# Engineering a nanobody against lactoylglutathione lyase

The target is lactoylglutathione lyase from the Bacteroidota/Chlorobiota group.

Target sequence: METLFILYVKDQNSSSLMYEKLLRIKPHLHVPGMTEFMLNEKTKLGLMPESGIAKILSNKTKHPADGNGIPRAEVYLYVKDIQEYYERATELKLTEVSGVEKRSWGDVACYFADPDGHIITFASK

Starting nanobody, numbered sequentially rather than by an antibody scheme: EVQLLESGGGEVQPGGSLRLSCAASGFTYRVRVTSWYRQAPGKQREWVSVIFDSGYISYAESVKGRFTISRDNAKNTLYLQMSSLRAEDTAVYYCVRRVEVRIDGRKLVVPYWGQGTLVTVKP

Structure prediction before any mutation:
Amino acid sequence: METLFILYVKDQNSSSLMYEKLLRIKPHLHVPGMTEFMLNEKTKLGLMPESGIAKILSNKTKHPADGNGIPRAEVYLYVKDIQEYYERATELKLTEVSGVEKRSWGDVACYFADPDGHIITFASK
Amino acid sequence: EVQLLESGGGEVQPGGSLRLSCAASGFTYRVRVTSWYRQAPGKQREWVSVIFDSGYISYAESVKGRFTISRDNAKNTLYLQMSSLRAEDTAVYYCVRRVEVRIDGRKLVVPYWGQGTLVTVKP
Repeated sequence: METLFILYVKDQNSSSLMYEKLLRIKPHLHVPGMTEFMLNEKTKLGLMPESGIAKILSNKTKHPADGNGIPRAEVYLYVKDIQEYYERATELKLTEVSGVEKRSWGDVACYFADPDGHIITFASK
Repeated sequence: EVQLLESGGGEVQPGGSLRLSCAASGFTYRVRVTSWYRQAPGKQREWVSVIFDSGYISYAESVKGRFTISRDNAKNTLYLQMSSLRAEDTAVYYCVRRVEVRIDGRKLVVPYWGQGTLVTVKP
């Protein structure tokens, strides 16, 4: 099974530049309507404009923009050097939701919100 | 006036020990992270050790087991105990505080850097 996780975003280009700097990964694909980052050989992170996906959802759901930064999911990334991701996230002026902390399930993790309110978690086992 | 002042640097033989201190003053913001960085001649600045406000401590792989970070909150002072020093540890060591600021309702974390203290380990 291969995975494409898609975040709905207000501004595709600004979010693409932010995730490129945060992850130090150049987009695998960047065309109007979709930006993709290869996280590994079987997993991609995608960015899609809210207005584009709203056409497919066709009023069967609330418009993605109505989420207004309310988090319902997170991207939980296991990384080697959490300190470097924490530093880059703060330099990019992402909102720190929770700092680096040993969590009750055993991981060390920190949580940031992107400009659309999507939660990006950096963790180490 | 916000200040971070490092001290305790100097010249030492391989295998020796040094203790660095960093006295902080004038900070009114919430401190989220306190850390040591270093910069060897001709190299980029790199992190050495960090204490997060949760109490979580981390060390760079190159110093793990040889360096110990600690702090005394009553004295507003950060320490780095260095032992088993090697030539590769020769660098200017910087004390860094990252503090929480609020801009437009958002919590952001920004750094303040000290002036640095030189540690020289003889070849």

Nothing here has been measured: every structure and every effect on binding is a computed prediction.

## Step 1: R98→Y

Binder R98, in CDR3, lies against E87 on a target helix and forms a salt bridge with it. When R98→Y is introduced, the predicted complex is far weaker.

The variant has no reliable binding pose, so its contacts cannot be read. Tyrosine is neutral, and the lost charge pairing is a likely cause. The starting design remains the incumbent, the best design so far.

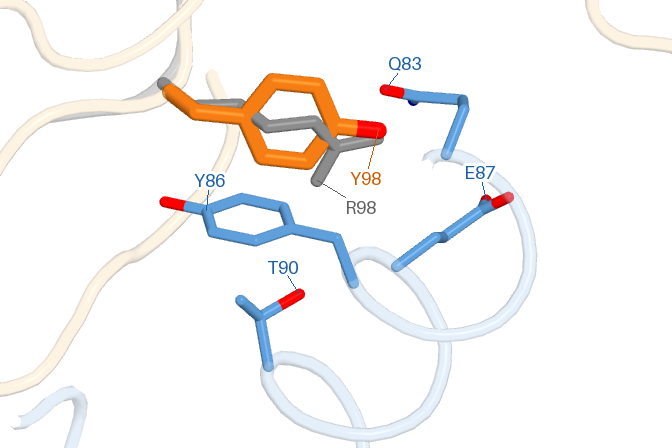
R98→Y, with the old side chain in gray, the new one in orange and target Q83, Y86, E87 and T90 in blue. Only one of the repeated predictions is pictured each time, with dashes for its possible hydrogen bonds; the text follows the consensus of the predictions, so the two can differ.

## Step 2: S54→N and L108→E

In CDR2, binder S54 hydrogen-bonds to the backbone of target V100 and touches E101. In CDR3, L108 rests against target K93. What S54→N and L108→E produce together is much weaker predicted binding.

The binder cannot be placed with confidence. Asparagine may be too long to reproduce the serine's bond, or glutamate may fit less well along the lysine's hydrocarbon stem, but the effects cannot be separated. Neither substitution is kept.

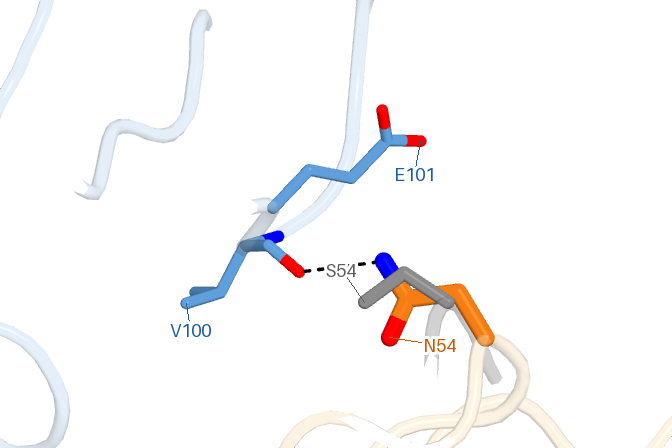
S54→N beside target V100 and E101.

## Step 3: R98→H and V109→S

Binder R98 pairs with target E87, while V109, also in CDR3, sits against target T90 and E96. Compared with the incumbent, the variant carrying R98→H and V109→S is predicted to bind far worse.

No dependable structure of the complex emerges. Histidine is shorter than arginine and mostly uncharged, and serine offers less nonpolar surface than valine. Either change could be responsible, and both are discarded.

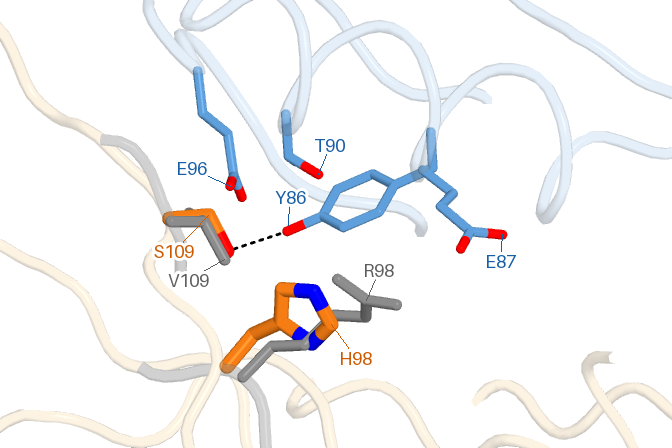
R98→H and V109→S with target Y86, E87, T90 and E96.

## Step 4: F52→M

The ring of binder F52, in CDR2, lies against target Y86 and V100. The F52→M variant shows a large loss of predicted affinity.

Its placement on the target is uncertain. Methionine is hydrophobic but flexible, which suggests that this patch needs the flat, rigid shape of a ring as well. F52 stays.

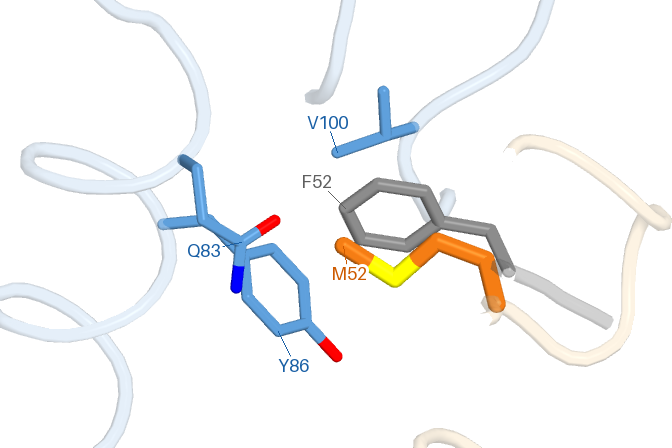
F52→M among target Q83, Y86 and V100.

## Step 5: R98→D and K107→E

R98→D and K107→E each reverse a charge in CDR3, where R98 pairs with target E87 and K107 only grazes target L94, T95 and E96. This variant is expected to bind much worse than the incumbent.

There is no trustworthy pose to inspect. Repulsion between the new carboxylates and target E87 and E96 is plausible, although the share of each substitution is unknown. The incumbent stands.

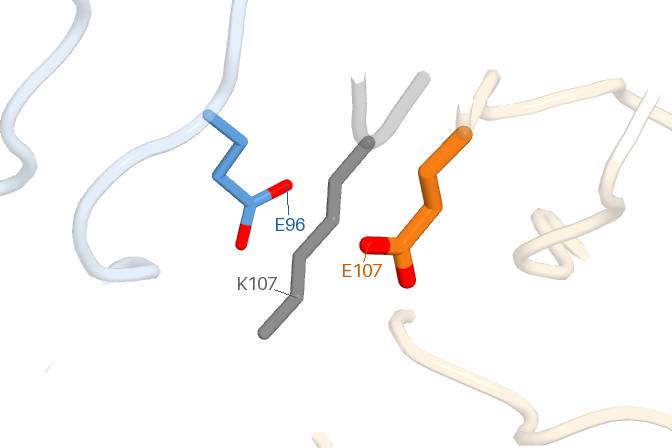
K107→E near target E96, with the variant superimposed on the earlier design's pose.

## Step 6: R98→W

R98→W puts a large aromatic group in place of the binder arginine that pairs with target E87. The resulting complex is predicted to be far looser.

Its geometry is unresolved, and R98 is retained. Variants with tyrosine, histidine, aspartate or tryptophan here all fare badly, and the tyrosine and tryptophan cases involve no other change. The simplest inference is that target E87 needs a long, positively charged partner.

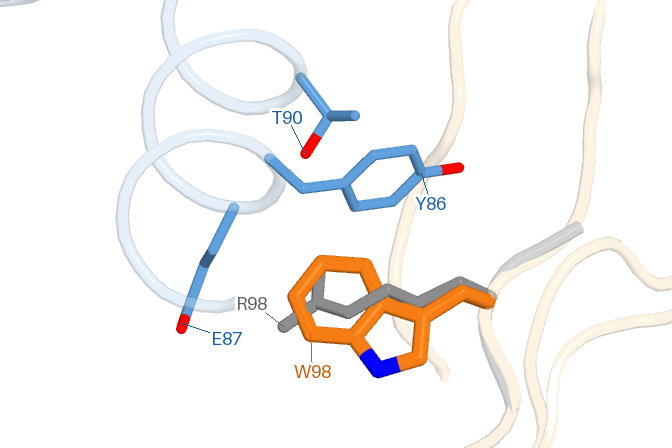
R98→W overlaid on the earlier design's pose, with target Y86, E87 and T90.

## Step 7: S54→N and K107→N

Binder S54 bonds to the backbone of target V100 and contacts E101, whereas binder K107 merely brushes target L94, T95 and E96. When S54→N and K107→N are introduced, the modelled association is far weaker.

No binding mode is well defined, and neither substitution is kept. Suspicion falls on S54→N, which is shared with step 2, but this pair alone cannot settle the matter.

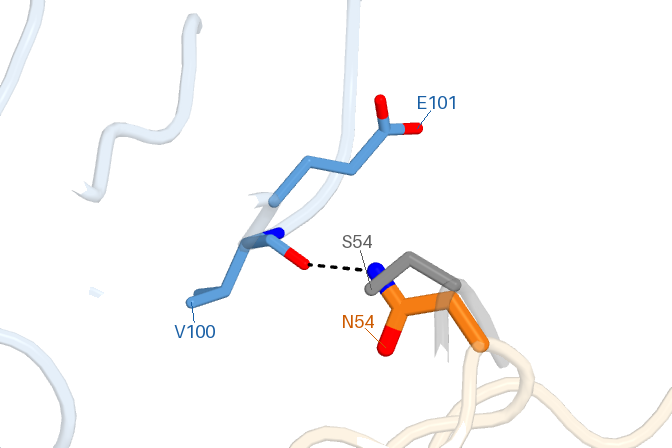
S54→N next to target V100 and E101.

## Step 8: V109→H

Binder V109 sets a compact, nonpolar side chain against target T90 and E96. What V109→H produces is weaker predicted binding.

The histidine contacts target Y86 and T90 and hydrogen-bonds to E96, but binder R106 loses its hydrogen bond to target T95. The larger residue may shift CDR3, so that a local gain costs more elsewhere in the loop. V109 remains.

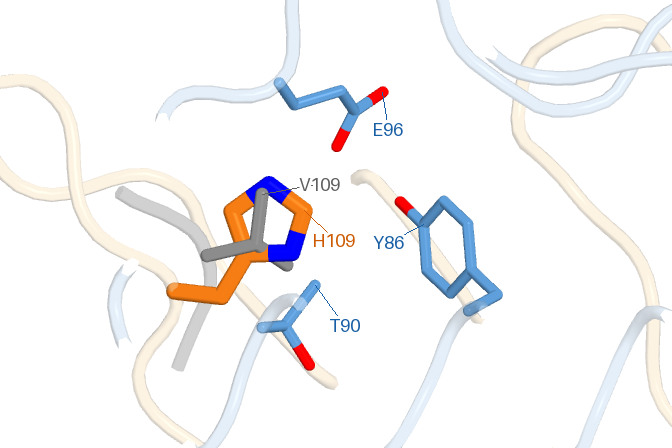
V109→H with target Y86, T90 and E96.

## Step 9: K107→N

K107→N now appears alone, replacing the binder lysine that skims target L94, T95 and E96. Set against the incumbent, the variant is predicted to bind about equally well.

The backbone of N107 hydrogen-bonds to that of target E96, and binder F52 gains contact with target Q83, with no clear net benefit. A bond between backbones requires no particular side chain, which may explain the tolerance. The result also points to S54→N as the main liability in step 7. The incumbent keeps K107.

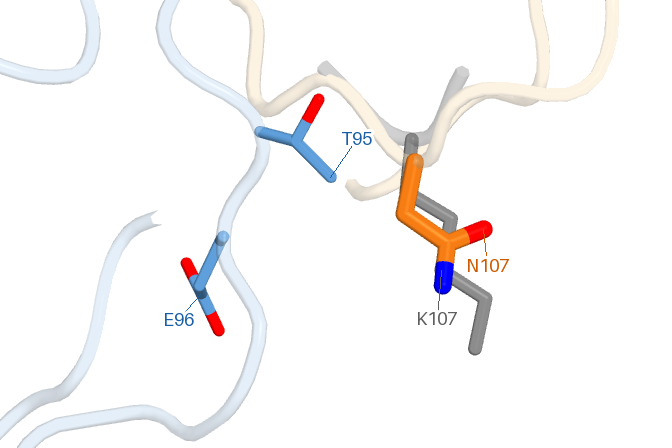
K107→N beside target T95 and E96.

## Step 10: Y56→N

Binder Y56, in CDR2, covers target V100 and V108. The Y56→N variant shows a steep fall in predicted affinity.

No convincing pose is found. A small, polar amide probably cannot replace the broad surface that the ring presents to these valines. Y56 is retained.

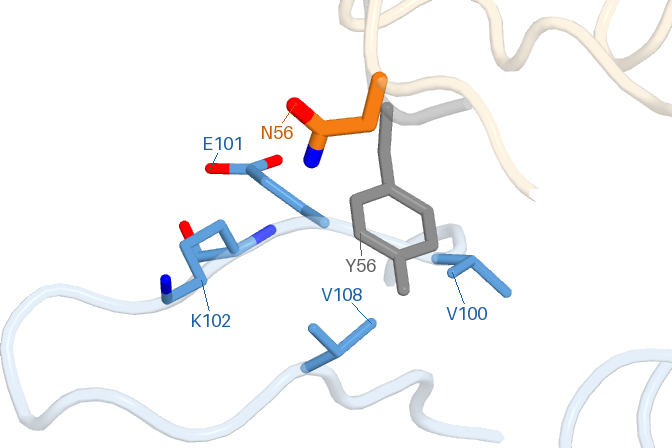
Y56→N superimposed on the earlier design's pose, with target V100, E101, K102 and V108.

## Step 11: R32→K and L108→I

Binder R32, in CDR1, forms a salt bridge with target E96, and binder L108 leans on target K93. The variant with R32→K and L108→I is expected to bind the target better.

K32 preserves the salt bridge, and I108 preserves the contact with K93, so these contacts do not explain the gain. The branching of isoleucine near the backbone might steady CDR3, or lysine might fit more comfortably, but neither substitution can be credited alone. Both pass into the new incumbent.

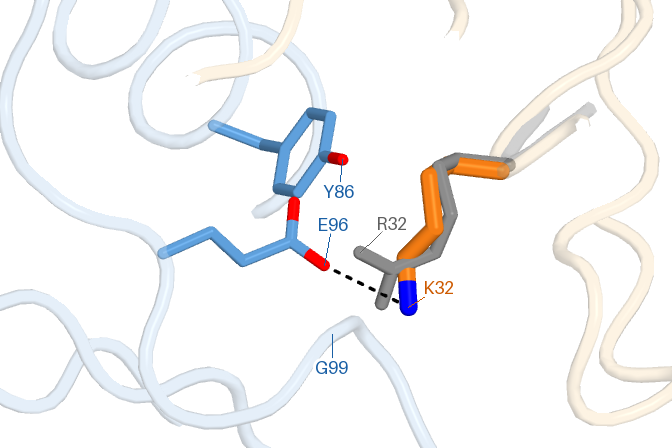
R32→K with target Y86, E96 and G99.

## Step 12: I108→E and V109→K

I108→E and V109→K place charges where binder I108 meets target K93 and binder V109 meets target T90 and E96. The complex is predicted to be much looser than the incumbent's.

E108 does form a salt bridge with target K93, and K109 forms one with E96 while keeping the valine's contacts. However, binder R106 loses its hydrogen bonds to target T95 and the K93 backbone. The backbone bond that the incumbent's K107 makes with target E96 also disappears. Salt bridges at a surface compete with water, and these probably cannot repay the disturbance of the loop. Both substitutions are dropped.

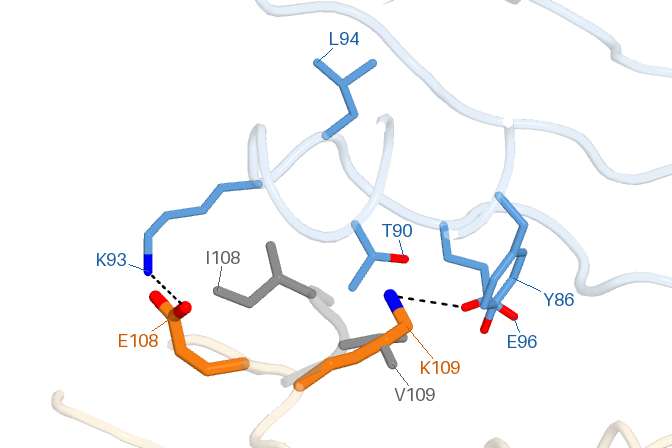
I108→E and V109→K with target Y86, T90, K93, L94 and E96.

## Step 13: V33→Y and R106→Q

Binder V33, in CDR1, touches target Y86, while binder R106 hydrogen-bonds to target T95 and the K93 backbone. When V33→Y and R106→Q are introduced, the computed complex is far weaker.

The binder's position is too uncertain to assign contacts. Tyrosine may crowd the target helix, glutamine may fall short of the arginine's partners, or both effects may contribute. The incumbent is unchanged.

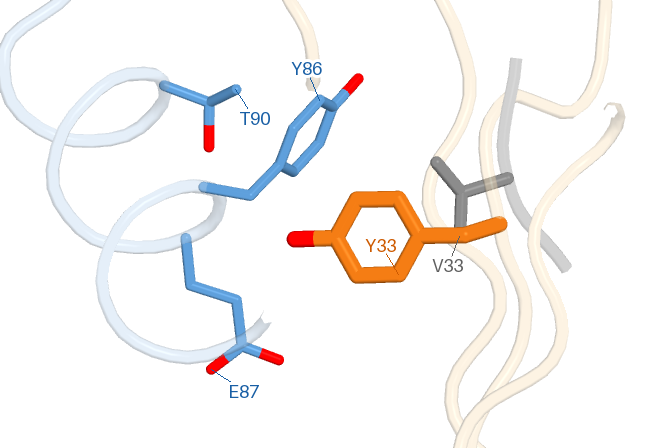
V33→Y near target Y86, E87 and T90.

## Step 14: S54→W and R106→T

Binder S54 bonds to the target backbone at V100 and lies against E101, and binder R106 bonds to target K93 and T95. What S54→W and R106→T produce is much weaker predicted binding.

The variant settles into no credible pose. Tryptophan may be too bulky so near the target backbone, consistent with the suspected trouble with asparagine, while threonine lacks the reach of arginine. The causes remain entangled, and neither substitution is adopted.

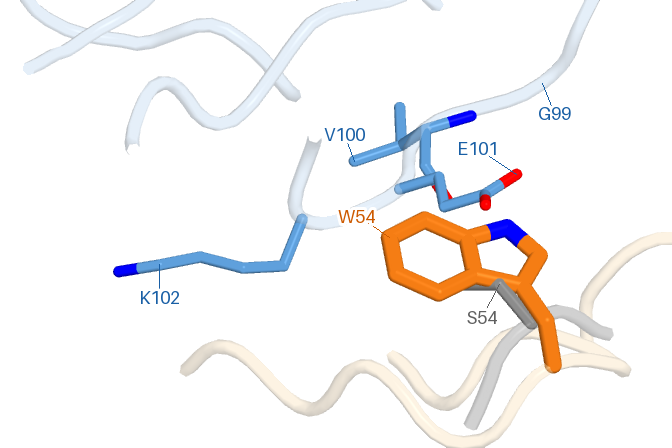
S54→W overlaid on the earlier design's pose, with target G99, V100, E101 and K102.

## Step 15: F52→Y

F52→Y adds a hydroxyl to the binder ring that contacts target Y86 and V100. Compared with the incumbent, the variant is predicted to bind better.

Y52 no longer rests against target Y86, but it stays on V100 and hydrogen-bonds to Q83. Binder Y37, in the framework, also gains a hydrogen bond to Q83. Unlike methionine, tyrosine preserves the ring, and the added polar contacts probably account for the improvement. The substitution is kept.

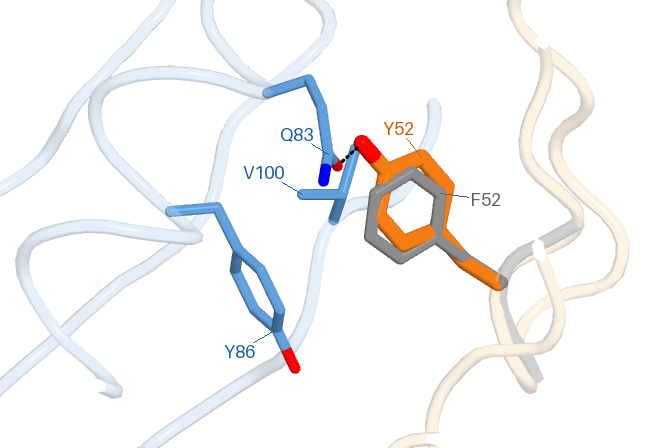
F52→Y among target Q83, Y86 and V100.

## The resulting design

The best design carries R32→K, F52→Y and L108→I. It is predicted to bind far better than the starting nanobody, and its interface is modelled with confidence.

Final sequence: EVQLLESGGGEVQPGGSLRLSCAASGFTYRVKVTSWYRQAPGKQREWVSVIYDSGYISYAESVKGRFTISRDNAKNTLYLQMSSLRAEDTAVYYCVRRVEVRIDGRKIVVPYWGQGTLVTVKP

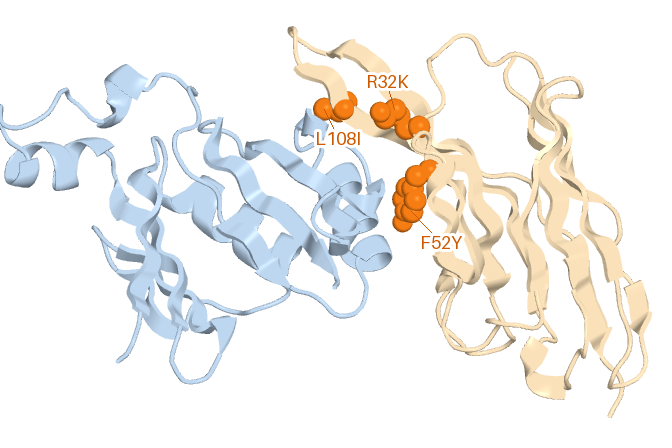
The final complex, with the target in pale blue, the binder in pale orange and the side chains changed by R32→K, F52→Y and L108→I as orange spheres.

## What this target wants from a binder

The predictions favor positive side chains opposite the target's glutamates, with binder R98 facing E87 and binder K32 facing E96. They also favor aromatic rings in CDR2, where Y52 covers target V100 while bonding to Q83, and Y56 covers target V108. A small hydrogen-bonding residue appears best at binder position 54, beside the target backbone.

Along CDR3, the preferred arrangement has branched, nonpolar I108 against target K93 and V109 against target T90 and E96. It preserves the hydrogen bonds of binder R106 and of the backbone at position 107, where asparagine serves about as well as lysine. Binder V33, Y37, W47 and V50 complete the modelled interface around target D81, Q83, Y86 and E87, although no step isolates their preferences.

The predictions disfavor removing the charge at binder position 98 or the rings at 52 and 56, and probably also enlarging 54 or 109. They likewise weigh against new side-chain contacts that come at the expense of the hydrogen bonds already holding CDR3 to the target.